# Nanobody mutants against a clostridial DUF5348 domain-containing protein

Target, a DUF5348 domain-containing protein from Clostridia: MEYKEGRLGYNRKNDRYGLLVTDLWEIDGFSCGNRLQVEINGEWVDTHMEMDWSTGKGIWYLTGTDLKGSALENKRVRVLRDR

Starting nanobody (residues numbered sequentially, not by an antibody scheme): QVQLVESGGGLVQAGGSLRLSCAASGRDFNLHGMGWFRQAPGKEREIVGAINWSSGSTYYADSVRGRVTISRDYAQNTVYLQMNSLKPEDTAVYYCAATAGASSGSVADEDFWDYWGQGTQVTVSS

Backbone model:
Amino acid sequence: MEYKEGRLGYNRKNDRYGLLVTDLWEIDGFSCGNRLQVEINGEWVDTHMEMDWSTGKGIWYLTGTDLKGSALENKRVRVLRDR
Amino acid sequence: QVQLVESGGGLVQAGGSLRLSCAASGRDFNLHGMGWFRQAPGKEREIVGAINWSSGSTYYADSVRGRVTISRDYAQNTVYLQMNSLKPEDTAVYYCAATAGASSGSVADEDFWDYWGQGTQVTVSS
Repeated sequence: MEYKEGRLGYNRKNDRYGLLVTDLWEIDGFSCGNRLQVEINGEWVDTHMEMDWSTGKGIWYLTGTDLKGSALENKRVRVLRDR
Repeated sequence: QVQLVESGGGLVQAGGSLRLSCAASGRDFNLHGMGWFRQAPGKEREIVGAINWSSGSTYYADSVRGRVTISRDYAQNTVYLQMNSLKPEDTAVYYCAATAGASSGSVADEDFWDYWGQGTQVTVSS
């Protein structure tokens, strides 16, 4: 299994959080339901990118975590690659 | 492209209930969310509520909170608006809206929505 590992960053071009690897967009924006892993307390946790509309604005979050909105910025994440 | 067709409008007595439906159709349609707007005579069109398709999270305008429920049917790409305890002030043309793009913008902003239905009249008599 091969992973692409980097940091979450907010992409103003598409209003989404994407994957930055060496300061380049590897993924320019995650969509709702996209799977990834996030590092929490030294461990990789399986999660999804999702959007919460309850406030009347779309707020991105990672399911099963406390990470939401601007708290996503610069978090270590990785995605599986099929070679 | 996406087509939206509203149904279920009509005349109802104050205190009554009404259920609106909006069916979305189209080729290669990826739905991020649907919503309901309304426009009363002489007023600007305003959000009633919205539902995110993937997460199921909902938003309701304060003017209708507690009296309406939005639900979705994945298999039929249909959203419903159940309205209860209707008041004469709820009289309006009700519009279905849909978006295929994810955005962090406001669901109350009409520019958030990519597709619009033709509207269905709801009239609440006192």

None of these nanobodies has been made or assayed, so all structures and binding effects are predictions.

## 1. Positions 103 and 107

The first mutant has glycine in place of Ser103 and leucine in place of Val107, both in the nanobody's CDR3. Ser103 only grazes target Asp15, Met51 and Gly58. Val107 packs against target Trp53 and Gly56, with a backbone hydrogen bond to the latter.

Predicted affinity rises, and this becomes the best design so far. Leu107 keeps the valine's contacts, while nanobody Ser57 gains hydrogen bonds to target Asp52 and the backbone of target Ser54. Leucine may fit the tryptophan better, or glycine may ease the loop's turn; their contributions cannot be separated.

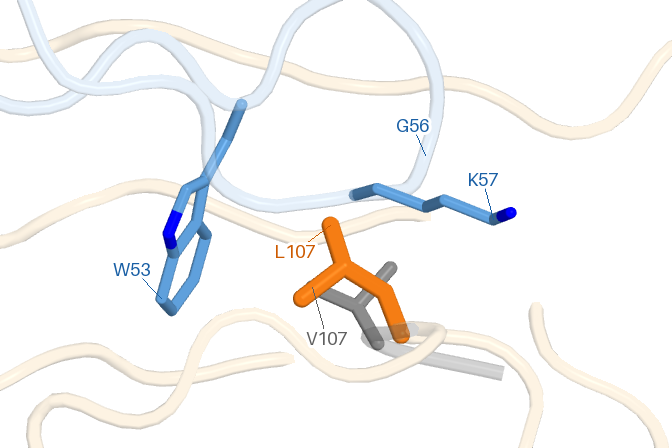
Leucine in place of Val107 near target Trp53, Gly56 and Lys57, with the old side chain gray, the new one orange and the target blue. Each close-up shows one of several predicted models, with close polar atoms joined by dashes; a bond that most other predictions lack is treated as absent in the text.

## 2. Position 102

Next comes isoleucine in place of Ala102, a CDR3 residue resting against target Arg16 and Trp60.

The modelled interface improves, and the replacement is carried forward. Ile102 has the same partners, and its larger hydrophobic side chain probably covers more of the tryptophan ring and the arginine's aliphatic stem. The gain comes even though nanobody Ser54 and Ser104 each lose a packing contact.

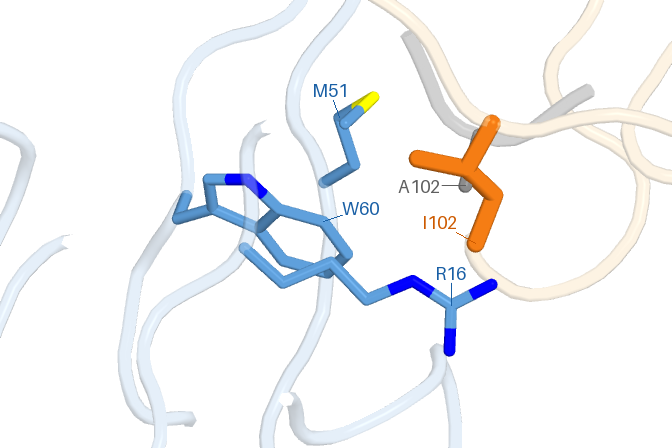
Isoleucine in place of Ala102, with target Arg16, Met51 and Trp60.

## 3. Positions 54 and 55

CDR2 receives threonine in place of Ser54 and lysine in place of Ser55. The first serine hydrogen-bonds to target Glu50; the second lies against Glu50 and bonds to the backbone of target Met51.

Predicted affinity falls sharply. Thr54 preserves its hydrogen bond, but Lys55 loses the backbone bond and forms no salt bridge with Glu50. A short hydroxyl side chain may suit this spot better than a long charged one, though the threonine could also contribute.

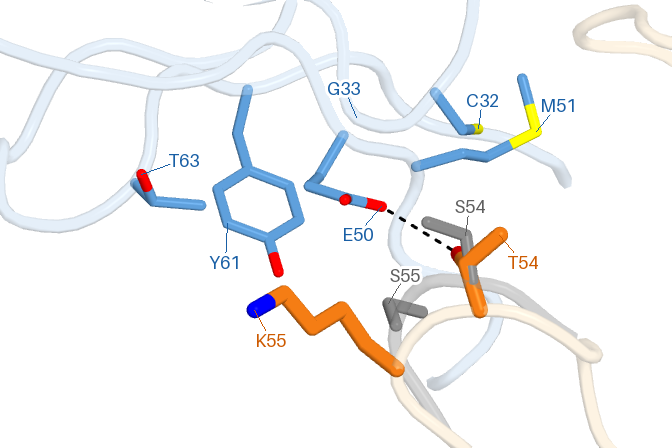
Lysine in place of Ser55 and threonine in place of Ser54, near target Cys32, Glu50 and Met51.

## 4. Positions 32 and 52

This mutant puts phenylalanine in place of both His32 in CDR1 and Asn52 in CDR2. Both original residues contact target Trp53, and the histidine also meets target Met51.

The modelled interface deteriorates badly. No reliable binding pose emerges, so new contacts cannot be assigned. Two bulky rings might crowd the same patch.

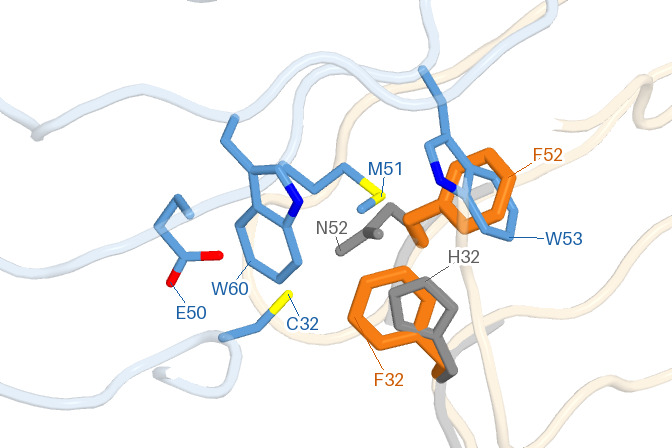
Phenylalanine in place of Asn52 and His32, overlaid on the earlier design's pose with target Met51 and Trp53.

## 5. Positions 31 and 32

Here CDR1 has phenylalanine in place of both Leu31 and His32. The leucine has no consistent contact with the target, whereas the histidine sits against target Met51 and Trp53.

Predicted affinity falls. Phe31 remains uninvolved, and Phe32 adds target Cys32 and Trp60 to the histidine's partners. The contacts do not explain the decline: touching more residues need not mean fitting better.

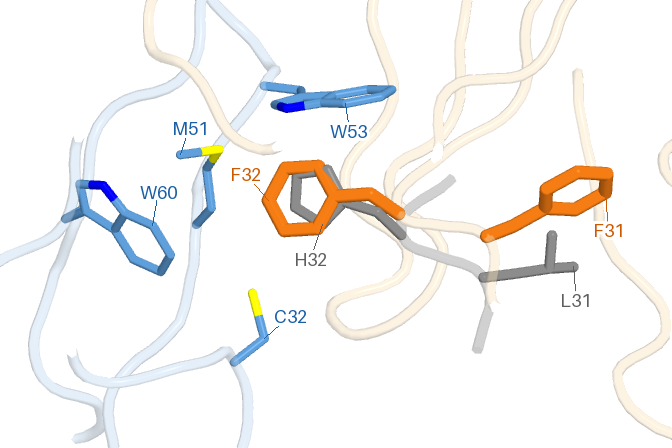
Phenylalanine in place of His32 and Leu31, with target Cys32, Met51, Trp53 and Trp60.

## 6. Positions 52 and 105

The replacements are glycine in place of Asn52, which packs against target Trp53, and leucine in place of Gly105, a CDR3 residue that brushes target Lys57.

A large drop in predicted affinity follows. Leu105 reaches target Asp15 and makes a backbone bond with target Gly58, but Gly52 hardly meets Trp53. Nanobody His32 also leaves that tryptophan, and nanobody Ser57 lets go of target Asp52. Removing the side chain at 52 plausibly loosens CDR2, while leucine is a poor partner for a carboxylate.

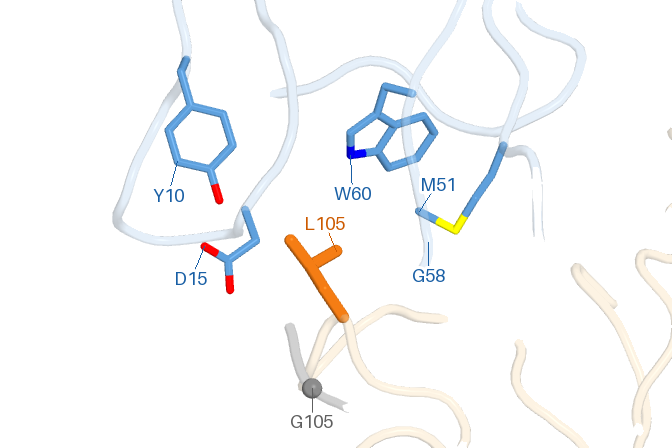
Leucine in place of Gly105, with target Tyr10, Asp15 and Gly58.

## 7. Positions 59 and 107

This mutant carries asparagine in place of Tyr59 in CDR2 and histidine in place of Leu107. The tyrosine covers target Thr55 and Gly56, and the leucine lies on target Trp53 and Gly56.

Predicted affinity falls steeply, and the complex has no dependable pose. Both replacements put more polar groups against one target loop, probably weakening its packing.

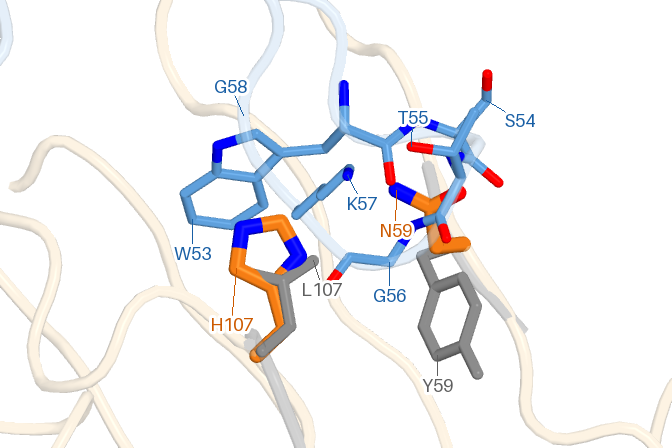
Histidine in place of Leu107 and asparagine in place of Tyr59, overlaid on the earlier design's pose with target Trp53, Thr55 and Gly56.

## 8. Positions 105 and 107

CDR3 takes aspartate in place of Gly105 and phenylalanine in place of Leu107. The glycine skims target Lys57, while the leucine contacts target Trp53 and Gly56.

The modelled interface deteriorates markedly. Asp105 forms no salt bridge with Lys57. Phe107 retains the leucine's contacts and extends to that lysine, and nanobody Ser55 loses its packing against target Glu50. An unpaired charge or an ill-fitting ring could be responsible.

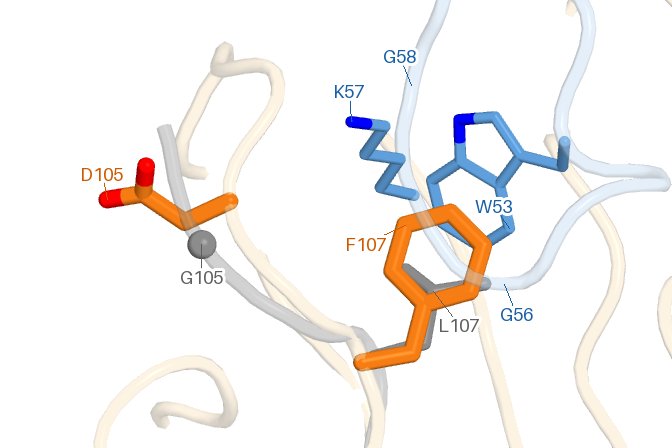
Phenylalanine in place of Leu107 and aspartate in place of Gly105, with target Trp53, Gly56 and Lys57.

## 9. Positions 52 and 55

In CDR2, this mutant has aspartate in place of Asn52 and glycine in place of Ser55. The asparagine touches target Trp53; the serine contacts target Glu50 and bonds to the Met51 backbone.

Predicted affinity falls a long way. The new aspartate still meets Trp53 but brings a negative charge close to Glu50, and Gly55 loses the serine's hydrogen bond. Repulsion and the missing bond are both likely costs.

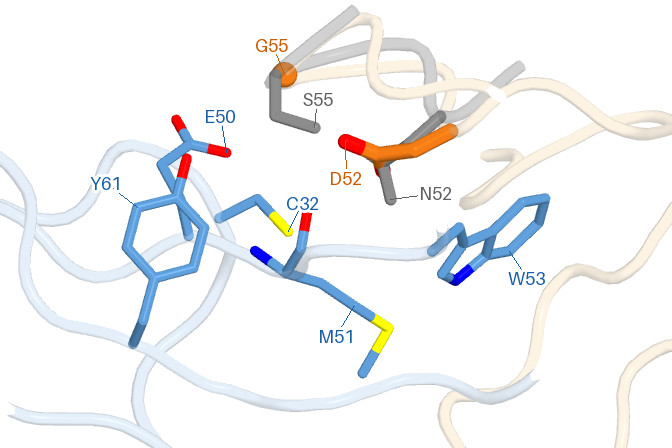
Aspartate in place of Asn52 and glycine in place of Ser55, with target Glu50, Met51 and Trp53.

## 10. Positions 57 and 102

The nanobody now has tyrosine in place of Ser57 and asparagine in place of Ile102. This CDR2 serine hydrogen-bonds to target Asp52 and the backbone of target Trp53 and Ser54. The isoleucine packs against target Arg16 and Trp60.

The modelled interface deteriorates severely, leaving no trustworthy pose. Tyrosine is probably too long to reproduce the serine's close bonds, and asparagine offers Trp60 less hydrophobic surface.

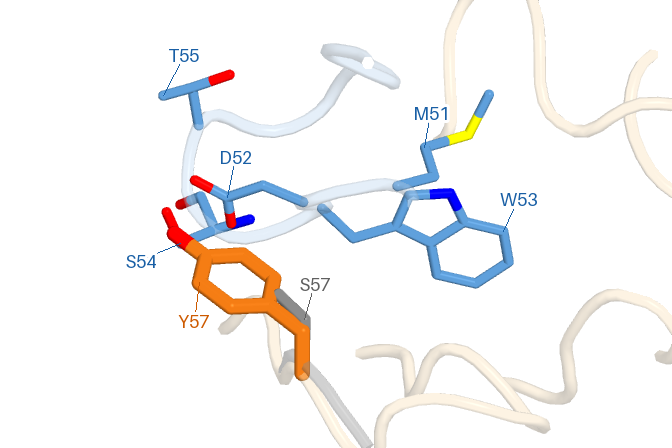
Tyrosine in place of Ser57, overlaid on the earlier design's pose with target Asp52, Trp53 and Ser54.

## 11. Positions 57 and 59

This mutant combines arginine in place of Ser57 with asparagine in place of Tyr59. The serine bonds to target Asp52 and the adjoining backbone, and the tyrosine rests on target Thr55 and Gly56.

Predicted affinity falls heavily, with the pose again uncertain. Arginine could in principle pair with Asp52, but may not fit where serine does. Losing the ring at 59 could equally be to blame.

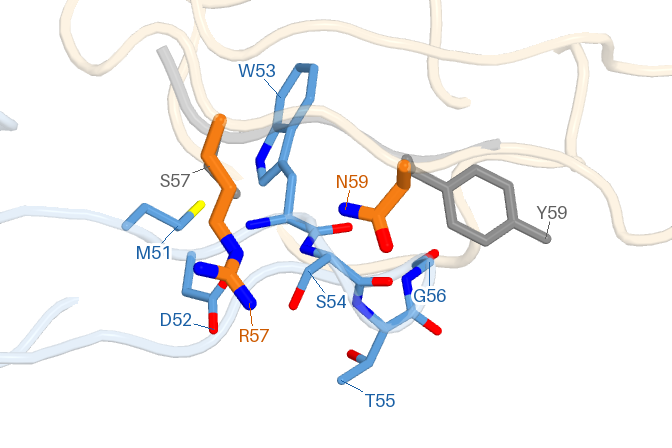
Arginine in place of Ser57 and asparagine in place of Tyr59, overlaid on the earlier design's pose with target Asp52, Trp53, Thr55 and Gly56.

## 12. Positions 52 and 102

The replacements are histidine in place of Asn52, a neighbour of target Trp53, and serine in place of Ile102, which contacts target Arg16 and Trp60.

Predicted affinity is essentially unchanged, and the best design so far stays. His52 packs against target Met51 as well as Trp53, while Ser102 gives up Trp60 and touches target Asp15 and Arg16. A gain at one position may be cancelling a loss at the other.

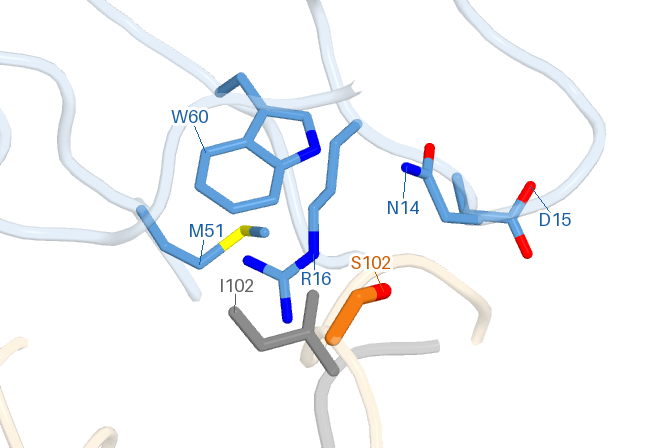
Serine in place of Ile102, with target Asp15, Arg16 and Trp60.

## 13. Position 107

The only replacement is phenylalanine in place of Leu107, which packs against target Trp53 and Gly56 and shares a backbone bond with Gly56.

The modelled interface deteriorates. Phe107 keeps these contacts and adds target Lys57, so no lost contact accounts for the result. The rigid ring may fit this loop less comfortably than leucine, which could also explain part of mutant 8's decline.

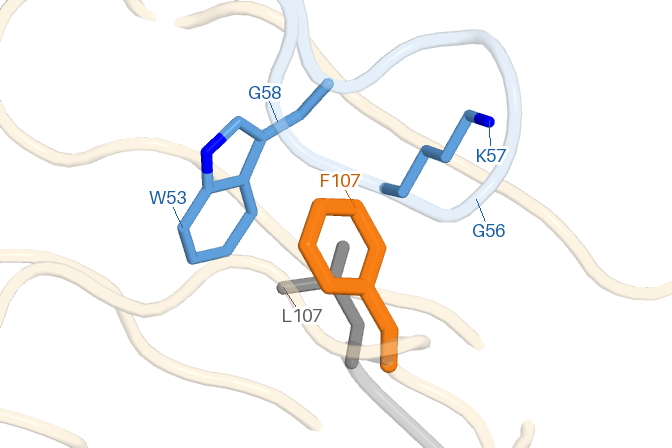
Phenylalanine in place of Leu107, with target Trp53, Gly56 and Lys57.

## 14. Positions 55 and 59

CDR2 gets leucine in place of Ser55 and phenylalanine in place of Tyr59. The serine meets target Glu50 and bonds to the Met51 backbone; the tyrosine lies over target Thr55 and Gly56.

Predicted affinity falls. Phe59 preserves the ring's packing, but Leu55 cannot supply the serine's hydrogen bond, and nanobody Ser57 loses its bonds to target Asp52 and Ser54. All three replacements tried at 55 remove the Met51 bond, which suggests it matters, although none is made alone.

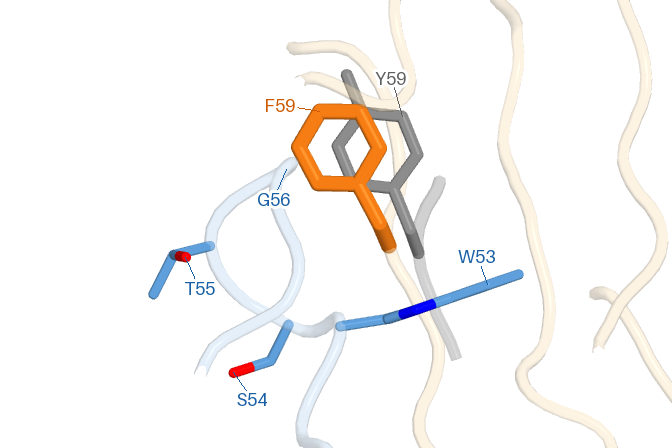
Phenylalanine in place of Tyr59, with target Ser54, Thr55 and Gly56.

## 15. Positions 52 and 105

This mutant pairs histidine in place of Asn52 with serine in place of Gly105. The asparagine contacts target Trp53, and the glycine only skims target Lys57.

Predicted affinity rises, and both replacements enter the best design so far. His52 spans target Met51 and Trp53, whereas Ser105 hardly touches the target. Nanobody Thr99 reaches Trp53, Ile102 reaches Met51, and Gly103 gains a backbone bond to target Gly58. These gains apparently outweigh Ser57's loss of two hydrogen bonds and His32's weaker contact with Trp53.

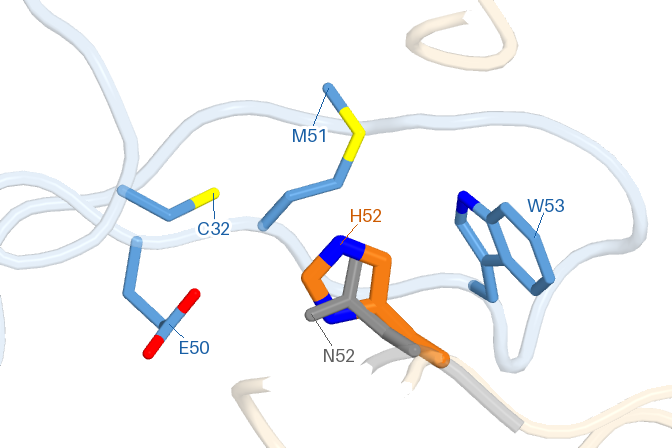
Histidine in place of Asn52, with target Glu50, Met51 and Trp53.

## 16. Position 52

A single replacement puts serine in place of His52, whose ring lies against target Met51 and Trp53.

The modelled interface deteriorates greatly. Ser52 reaches only Trp53. In CDR3, Gly103 loses its bond to target Gly58, and Ser104 switches its hydrogen bond from target Asp15 to Tyr10. This isolates the histidine's value over serine, and suggests that filling the space by Met51 also helps seat CDR3.

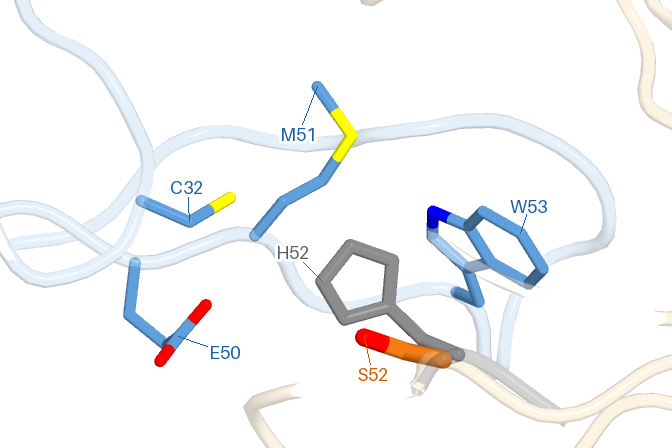
Serine in place of His52, with target Glu50, Met51 and Trp53.

## 17. Positions 32 and 111

The mutant has phenylalanine in place of His32, which now just brushes target Arg16 and Trp53, and arginine in place of Asp111, a CDR3 residue with no stable target contact.

Predicted affinity falls. Arg111 finds no partner, and Phe32 packs against target Cys32, Met51 and Trp53. Meanwhile nanobody Gly103 and Ser104 lose their bonds to target Gly58 and Asp15. The ring may displace CDR3, though an indirect effect of the charge reversal is possible.

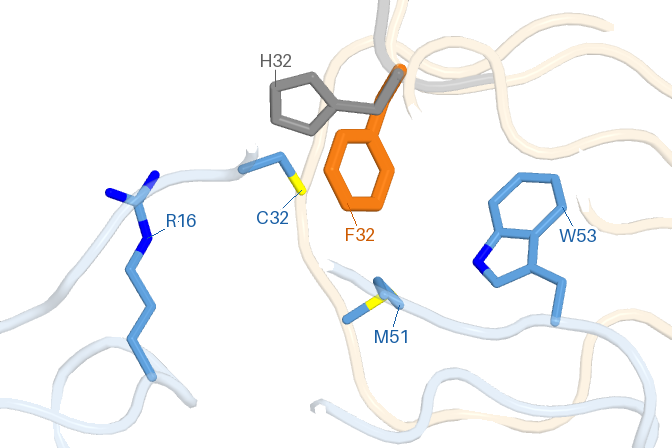
Phenylalanine in place of His32, with target Arg16, Cys32, Met51 and Trp53.

## 18. Position 107

Phenylalanine in place of Leu107 is tried again, now in the design carrying His52 and Ser105. The leucine still contacts target Trp53 and Gly56.

This time the fall in predicted affinity is large. Phe107 again adds target Lys57, and nanobody Ser57 even regains two hydrogen bonds. The contacts offer no explanation, but leucine is preferred in both backgrounds.

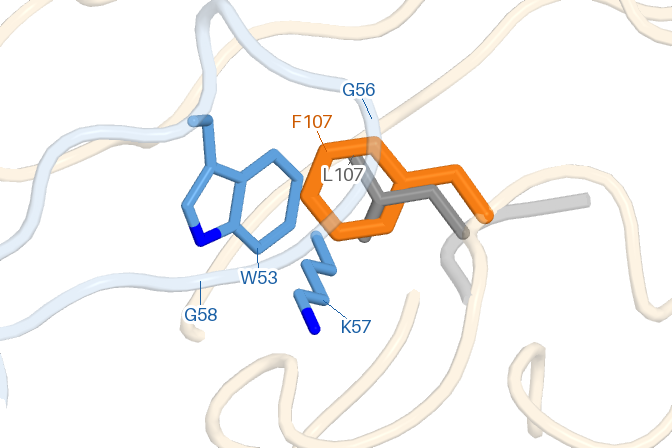
Phenylalanine in place of Leu107, shown with target Trp53, Gly56, Lys57 and Gly58.

## 19. Positions 52 and 104

This mutant has asparagine in place of His52 and glycine in place of Ser104. The histidine packs against target Met51 and Trp53, and the serine hydrogen-bonds to target Asp15.

The modelled interface deteriorates sharply. Asn52 misses Met51, Gly104 cannot keep the Asp15 bond, and nanobody Gly103 loses its bond to target Gly58. Nanobody Ser57 recovers two hydrogen bonds, apparently too little to compensate. The pattern resembles mutant 16, though either replacement may contribute.

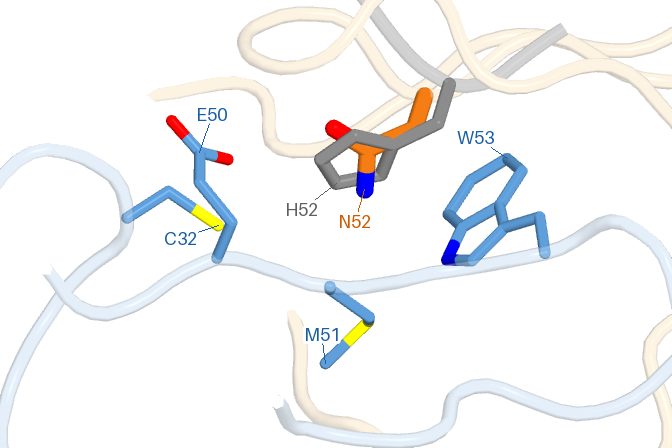
Asparagine in place of His52, with target Glu50, Met51 and Trp53.

## The resulting design

Mutant 15 is the best overall, with a confidently modelled interface and predicted affinity far above the start. It carries the replacements His52, Ile102, Gly103, Ser105 and Leu107.

Its sequence: QVQLVESGGGLVQAGGSLRLSCAASGRDFNLHGMGWFRQAPGKEREIVGAIHWSSGSTYYADSVRGRVTISRDYAQNTVYLQMNSLKPEDTAVYYCAATAGIGSSSLADEDFWDYWGQGTQVTVSS

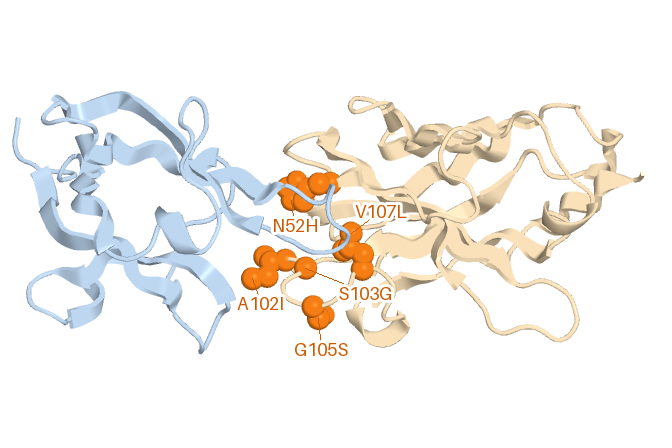
The whole final complex, with the target pale blue, the nanobody pale orange and side chains that differ from the start as orange spheres.

## What the predictions favor

The interface centres on target Trp53, surrounded by nanobody Ala50, His52, Thr99, Leu107, Phe112 and Trp113. The predictions favor histidine at 52, where it also reaches target Met51, and leucine over phenylalanine at 107. At 102, isoleucine does better than alanine against target Arg16 and Trp60.

Around this core, the favored design keeps serines at 54, 55, 57 and 104, bonding respectively to target Glu50, the Met51 backbone, the Trp53 backbone and Asp15. It also keeps Tyr59 over target Thr55 and Gly56, and backbone bonds from positions 103 and 107 to target Gly58 and Gly56. Support for these choices is less direct, since they are varied only in pairs.

The predictions discourage phenylalanine at 32 or 107, glycine or serine at 52, a negative charge near target Glu50, long side chains at 55 or 57, and loss of the ring at 59. On this target, larger side chains that touch more residues often fare worse in the models.